# Fitting a minibinder to adenosylcobinamide kinase

A surface that mixes oily side chains with charged and polar ones is awkward to bind: a partner has to cover the nonpolar patches without stranding the polar groups away from water. The site considered here, on adenosylcobinamide kinase from Negativicoccus succinicivorans, spreads such a mixture across helices and loops. All structures and outcomes below came from a structure prediction model, so real binding may differ.

Target sequence: MGSITMILGGARSGKSAYAETILAKHPAVSKGYIATARVWDEEMALRVRWHRERRPDTWQTFMYDSPKSKSLAEILQVCEVYLFDCVTMYVNNLLMDRLTEEELTPGNNISKERLQIVTEAVEMEIQKLIDTIVSSDKDFIFVSDELGLGIVPDNPLSRVYRDLVGLANQRLAAQAQRVEFVLCGIPKRIK

Starting binder, 64 residues in three helices: SSEEEAKLREKMKKFVLQQALFYLVVPEFYDDVIDALINFAEDNGIDTDEIINMFYGFLDEFYN

Backbone model:
Amino acid sequence: MGSITMILGGARSGKSAYAETILAKHPAVSKGYIATARVWDEEMALRVRWHRERRPDTWQTFMYDSPKSKSLAEILQVCEVYLFDCVTMYVNNLLMDRLTEEELTPGNNISKERLQIVTEAVEMEIQKLIDTIVSSDKDFIFVSDELGLGIVPDNPLSRVYRDLVGLANQRLAAQAQRVEFVLCGIPKRIK
Amino acid sequence: SSEEEAKLREKMKKFVLQQALFYLVVPEFYDDVIDALINFAEDNGIDTDEIINMFYGFLDEFYN
């Protein structure tokens, strides 16, 4: 069975750097870094790779912004352990894929029915991600944000996005053997 | 072409909206968001002041 470690933190907590140290210390030879940031063309993709100067050259970088663009199953055939950076951006990508430009525009009222349909669809995609990870028997380190005490503008999309990140975090933490919260660069194990 | 310009404008607007929503919820990534906006503008021949102003405009609208 593959192990799942989850690293949570807030703004400037050092959570990504800490997760990278965990991956670096992992005994496996083949190590993957899964970047969830969206790239818009080939030149942007090259910049993402080159601006990752601090990661060891021996790690393989995979771009995985959503299930529509690439097969996670194919990525998971390449390495023994993966750092997934980050859940927060991945959830954003899933949400963006389900909304029109008009629905995203401030001042346009998205119906409660439409928001519920989108929310449920994104929840299903979050569960599909978790199921794929669990069934792969690969080791994973997830980076995500704890958003519980942040100030969020009073609008439906911001609330849905925060709630979906919270849901993803809860479901990942339930599957994880190790959950750590990074505060001021100091990791504390909470599971 | 006029059609290509319209498609680029639509692509830009959606990208800026995505960055704004991400920033509102995860403000720690401000520098990364600004870098992404500038890179998008440079890659597509868009005025960097224009895309940054659009970003701040959407942030203001999300708050109001």

Each variant was made from the current lead, the best design up to that point. Edits always refer to binder residues.

Variant 1. The edit p.Phe29Glu replaced a loop phenylalanine that only grazed target Asp145. Predicted binding was stronger, and this variant became the current lead. Glu29 found no consistent partner on the target, so the contacts did not explain the gain. A charged side chain may simply have suited this loop better than a largely unused ring.

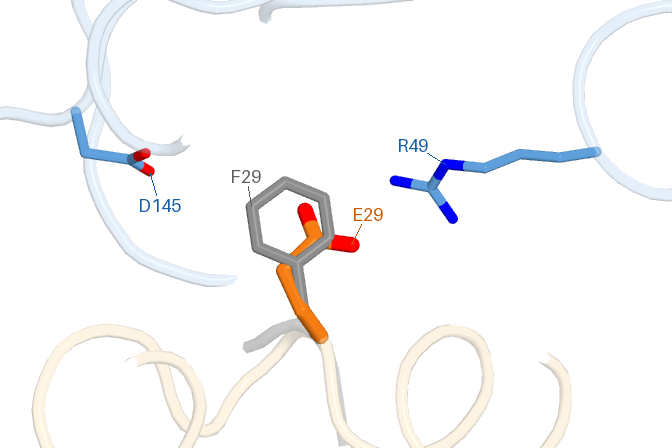
The p.Phe29Glu edit, with the old side chain in gray, the new one in orange, and target Arg49 and Asp145 in blue. Dashes in these pictures mark polar contacts in a single prediction; a bond that most other predictions lack is treated as absent in the text.

Variant 2. In p.Leu17Arg/p.Asn44Arg, arginines replaced a helix 1 leucine lying against target Leu104 and Thr105, and a helix 2 asparagine hydrogen-bonded to target Trp40. Computed binding went down, and the pair was dropped. The model could not place the binder reliably. A charge beside target Leu104 was plausibly costly, although either edit could have been responsible.

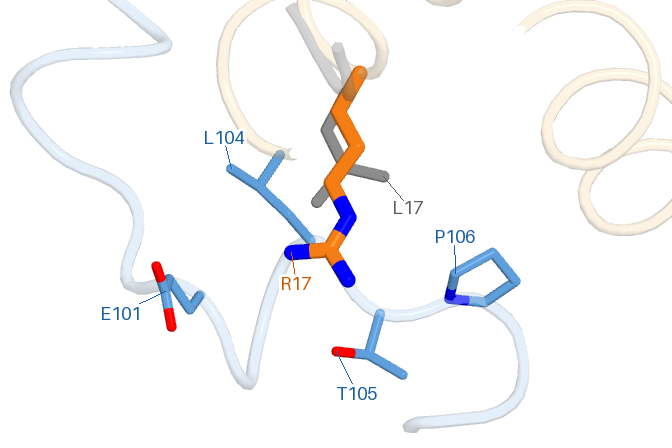
The p.Leu17Arg edit beside target Glu101, Leu104, Thr105 and Pro106.

Variant 3. The pair p.Glu10Tyr/p.Phe58Trp changed a helix 1 glutamate near the likewise negative target Glu101, and a helix 3 phenylalanine resting on target Pro106. The modelled interaction got stronger, and both edits were carried forward. In a shifted pose, Tyr10 lay against target Glu101 and Leu104 and hydrogen-bonded to the backbone of target Leu99, while Trp58 covered target Leu104, Thr105, Pro106 and Leu157. Relief of charge repulsion and broader aromatic packing could each have helped.

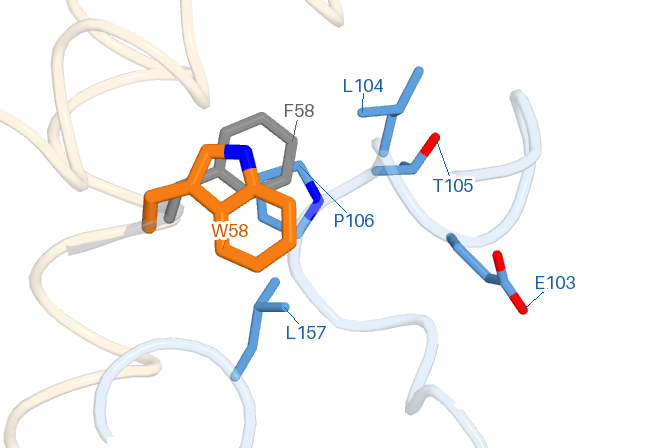
The p.Phe58Trp edit near target Leu104, Thr105, Pro106 and Leu157, with the old binder overlaid on the new pose.

Variant 4. With p.Leu21Asn/p.Phe62Gln, two nonpolar side chains became amides. Leu21 in helix 1 had touched target Ser158 and Tyr161. Phe62 in helix 3 had touched target Asn155 and Ser158 and shared a backbone hydrogen bond with target Asp154. Predicted binding was much weaker, so the current lead stood. No dependable pose emerged, perhaps because amides are expensive to remove from water and replace nonpolar packing poorly.

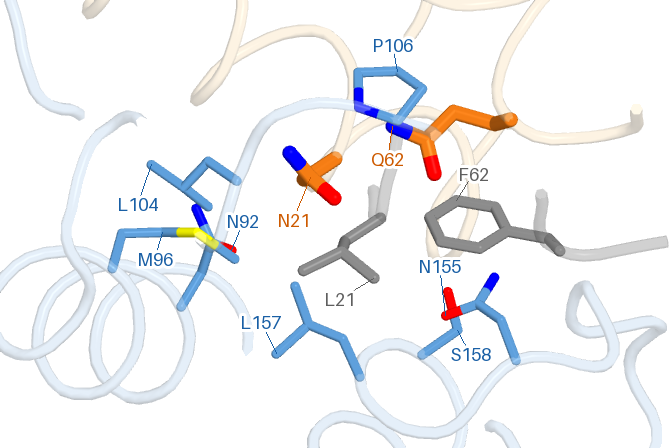
The p.Leu21Asn/p.Phe62Gln edits among target residues including Met96, Asn155, Leu157 and Ser158.

Variant 5. In p.Leu21Phe/p.Glu61Arg, the leucine facing target Ser158 and Tyr161 became aromatic. The other edit reversed the charge of a helix 3 glutamate that touched target Pro106 and hydrogen-bonded to the backbone of target Gly107. Computed binding went down sharply, and neither edit was kept. The binder's placement was too uncertain to read contacts from, leaving crowding by the larger ring as one possible cause.

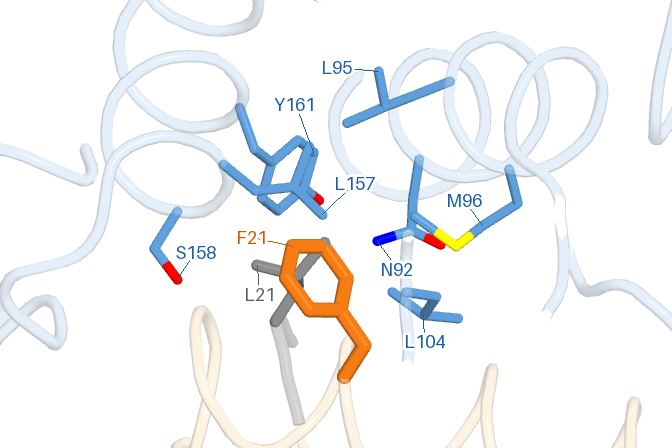
The p.Leu21Phe edit near target Met96, Leu104, Leu157, Ser158 and Tyr161.

Variant 6. The edit p.Gly57Trp added a large ring to helix 3, where glycine had scarcely reached target Pro106. Predicted binding was about the same, and the current lead stayed. Trp57 settled against that proline, and binder Phe62 and Tyr63 reached target Pro153, but other contacts disappeared, including the hydrogen bond from binder Tyr10. Gains and losses may have cancelled.

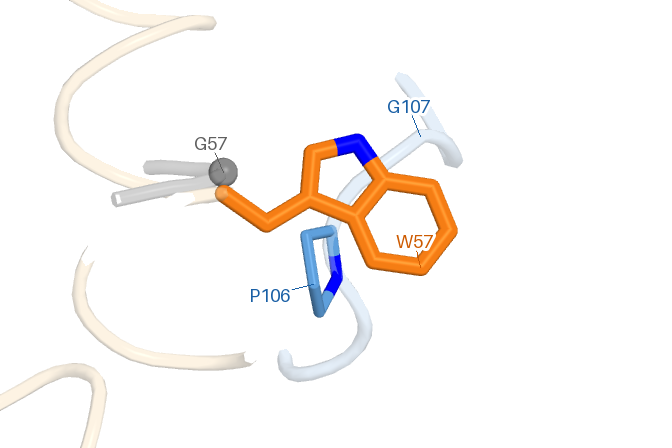
The p.Gly57Trp edit beside target Pro106 and Gly107.

Variant 7. The pair p.Leu21Phe/p.Asn39His changed the leucine against target Ser158 and Tyr161, along with a helix 2 asparagine that brushed target Arg47. The modelled interaction got much weaker, and the variant was set aside. Phe21 touched target Met96, Leu157, Ser158 and Tyr161, and His39 met target Met44. However, the pose moved, and binder Tyr10 and Lys11 lost hydrogen bonds to the target backbone. Together with variant 5, this suggested that phenylalanine fitted position 21 poorly, although it was never tested alone.

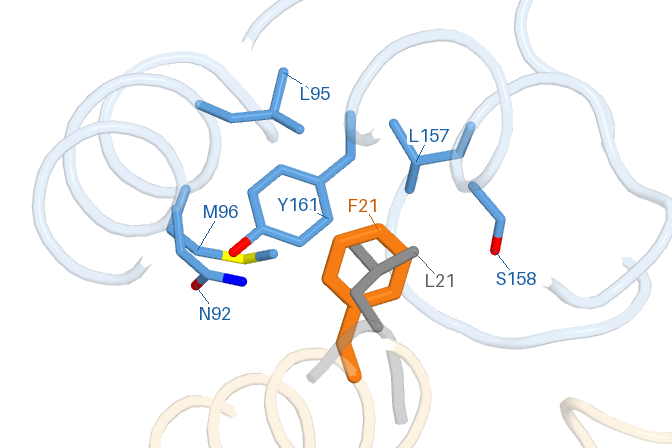
The p.Leu21Phe edit with target Asn92, Leu95, Met96, Leu157, Ser158 and Tyr161.

Variant 8. Two side chains were shortened in p.Leu24Ala/p.Glu61Thr. Leu24 in helix 1 had leaned on target Pro153 and Ser158, and Glu61 had contacted target Pro106 and Gly107. Computed binding went up, making this the current lead. Ala24 still touched target Pro153, Thr61 kept the hydrogen bond to the backbone of target Gly107, and binder Lys14 and Leu21 gained contacts with target Met96 and Leu157, respectively. One or both smaller residues may have let the helices seat more comfortably.

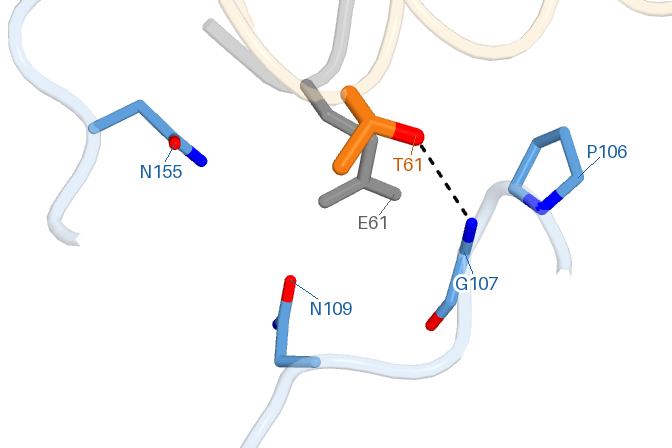
The p.Glu61Thr edit near target Pro106, Gly107, Asn109 and Asn155.

Variant 9. The edit p.Pro27Gly removed a proline with no lasting target contact from the loop after helix 1. Predicted binding was stronger, and the edit joined the current lead. Gly27 only skimmed target Ala11. Elsewhere, binder Tyr10 and Lys13 regained hydrogen bonds to target Leu99 and Thr105, while some other contacts lapsed. The benefit was probably indirect, since glycine permits backbone angles that proline forbids.

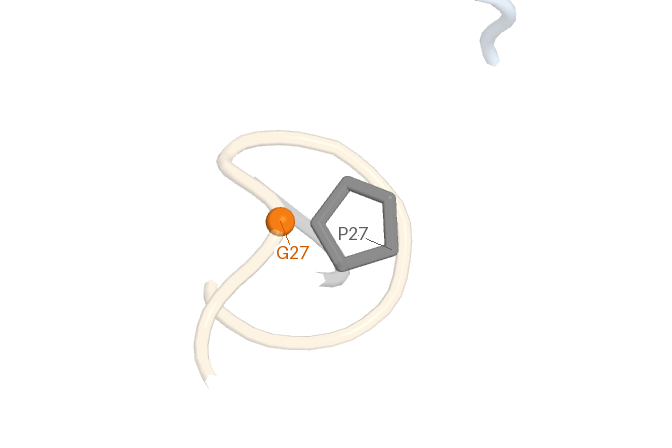
The p.Pro27Gly edit, with no target residue near enough to be drawn.

Variant 10. The pair p.Gln18Tyr/p.Trp58Glu replaced a helix 1 glutamine hydrogen-bonded to target Asn92 and Asn93, and the tryptophan spanning target Leu104, Thr105, Pro106 and Leu157. Computed binding went far down, and both edits were discarded. Tyr18 lay against target Met89, Asn92 and Met96, with a backbone hydrogen bond to Asn92 but no bond to Asn93. Glu58 reached only target Pro106. Lost amide pairing, lost nonpolar cover or both could have accounted for the fall.

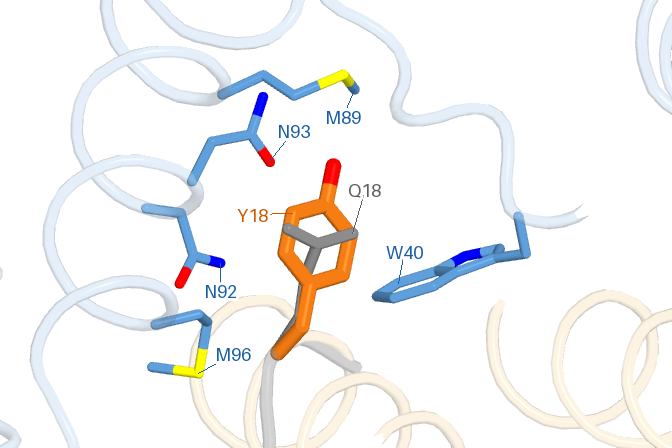
The p.Gln18Tyr edit among target Trp40, Met89, Asn92, Asn93 and Met96.

Variant 11. With p.Phe15Tyr, a hydroxyl was added to the helix 1 ring resting against target Trp40. The modelled interaction was essentially unchanged, and the edit was not adopted. Tyr15 kept that contact and also reached target Met44, suggesting that either ring could do the same job.

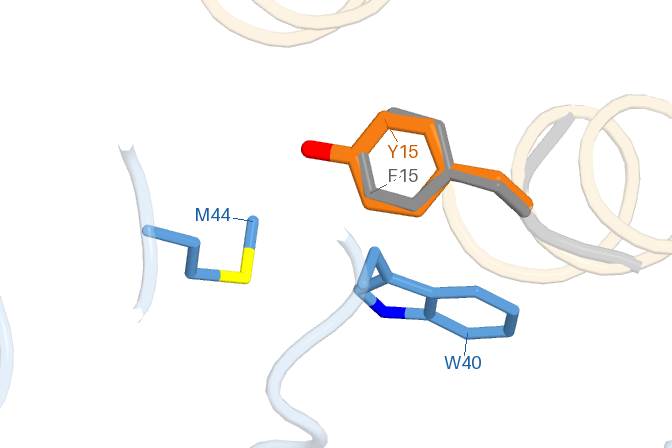
The p.Phe15Tyr edit beside target Trp40 and Met44.

Variant 12. The edit p.Val25Leu lengthened a helix 1 side chain nestled among target Val152, Ser158, Tyr161 and Arg162. Computed binding stayed about level, so valine remained. Leu25 traded target Arg162 for Pro153 and kept the other neighbours. The site apparently had room for an extra carbon without rewarding it.

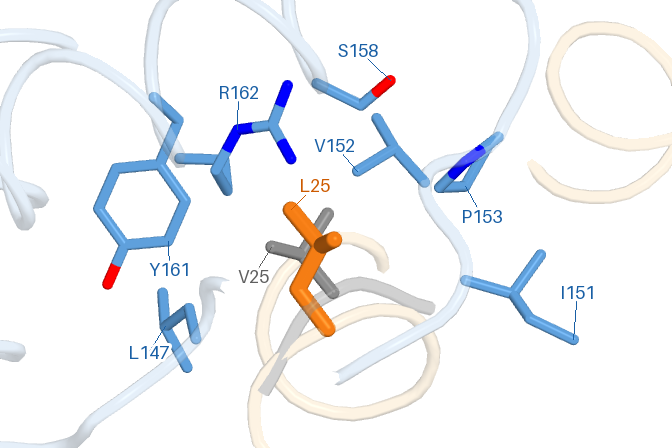
The p.Val25Leu edit near target Val152, Pro153, Ser158, Tyr161 and Arg162.

Variant 13. In p.Lys11Leu/p.Phe15Leu, leucines replaced two helix 1 residues touching target Trp40, of which Lys11 also hydrogen-bonded to its backbone. Predicted binding was far weaker, leaving the current lead in place. Both leucines still touched the tryptophan, and Leu15 reached target Arg38, but the hydrogen bond was gone, as was binder Lys14's contact with the ring. Leucine may have been a poor substitute for aromatic packing at position 15, though the edits were not separated.

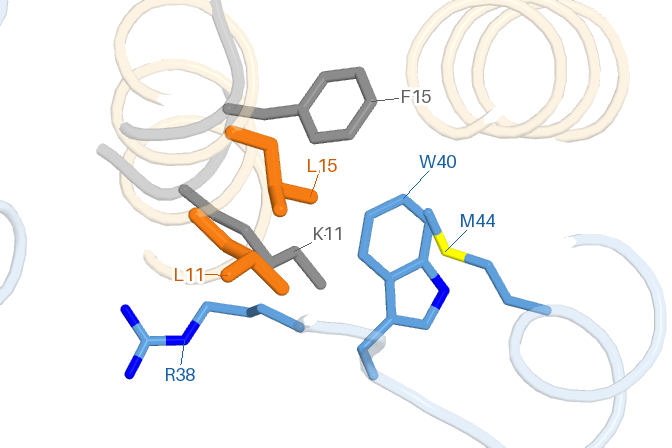
The p.Lys11Leu/p.Phe15Leu edits beside target Arg38, Trp40 and Met44.

Variant 14. The pair p.Val26Thr/p.Phe62Leu altered a helix 1 valine against target Thr88 and Tyr161, and the phenylalanine now lying on target Pro153 and Asn155. The modelled interaction got weaker, and neither edit was retained. Thr26 touched target Leu147 instead, while Leu62 kept the same partners. Added polarity at position 26 or the missing ring at position 62 might have been the cause.

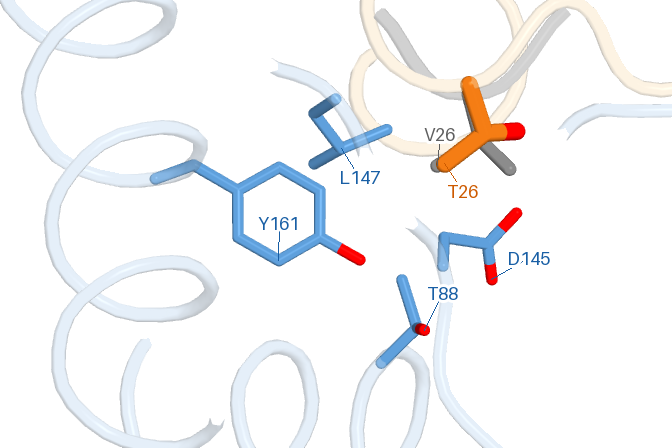
The p.Val26Thr edit with target Thr88, Asp145, Leu147 and Tyr161.

Variant 15. In p.Lys11Glu/p.Phe62Tyr, the lysine bonded to target Trp40 became acidic, and the ring on target Pro153 and Asn155 gained a hydroxyl. Predicted binding was much the same, and the current lead held. Tyr62 kept both neighbours, and Glu11 touched the tryptophan without the hydrogen bond. That bond therefore seemed dispensable, which pointed tentatively to position 15 as the trouble in variant 13.

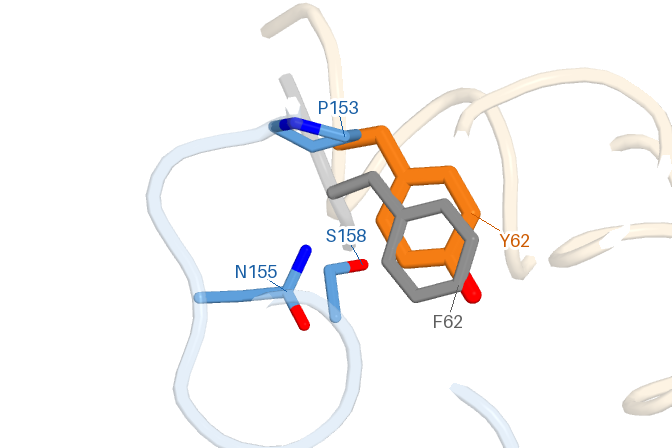
The p.Phe62Tyr edit near target Pro153, Asn155 and Ser158.

The best design overall was variant 9, carrying p.Glu10Tyr/p.Leu24Ala/p.Pro27Gly/p.Phe29Glu/p.Phe58Trp/p.Glu61Thr. Its predicted binding was far stronger than that of the starting binder, and its interface was modelled with confidence.

Its sequence: SSEEEAKLRYKMKKFVLQQALFYAVVGEEYDDVIDALINFAEDNGIDTDEIINMFYGWLDTFYN

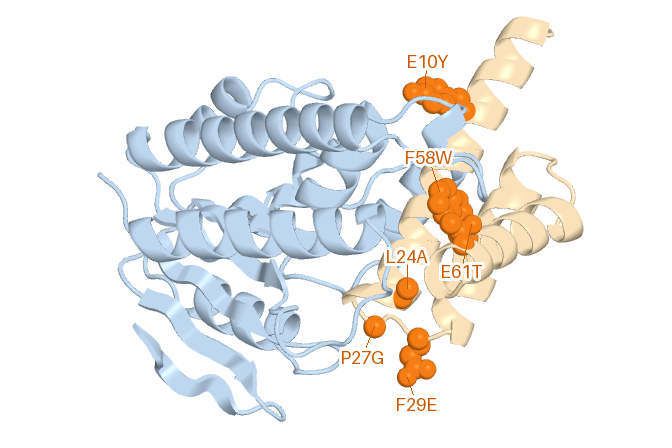
The whole complex, with the target in pale blue, the binder in pale orange and the side chains that differ from the start as orange spheres.

The predictions favored an interface carried by binder helix 1. Aliphatic Leu17, Leu21, Val25 and Val26 covered the target surface around Met96, Leu104, Leu157 and Tyr161, the amide of Gln18 paired with target Asn92 and Asn93, and an aromatic ring at position 15 met target Trp40. Helix 3 contributed tryptophan at 58 over the target's Pro106 loop, and phenylalanine or tyrosine at 62 against target Pro153. Around this core, the favored binder had tyrosine at 10, small residues at 24 and 61, glycine at 27, and glutamate at 29, which ultimately formed a salt bridge with target Arg12.

Many edits came in pairs, so the cautions remain inferences. The predictions favored avoiding charge at binder positions 17 and 58, polar side chains at 21 and 26, bulky rings at 18 and 21, and the loss of aromatic rings at 15 and 62.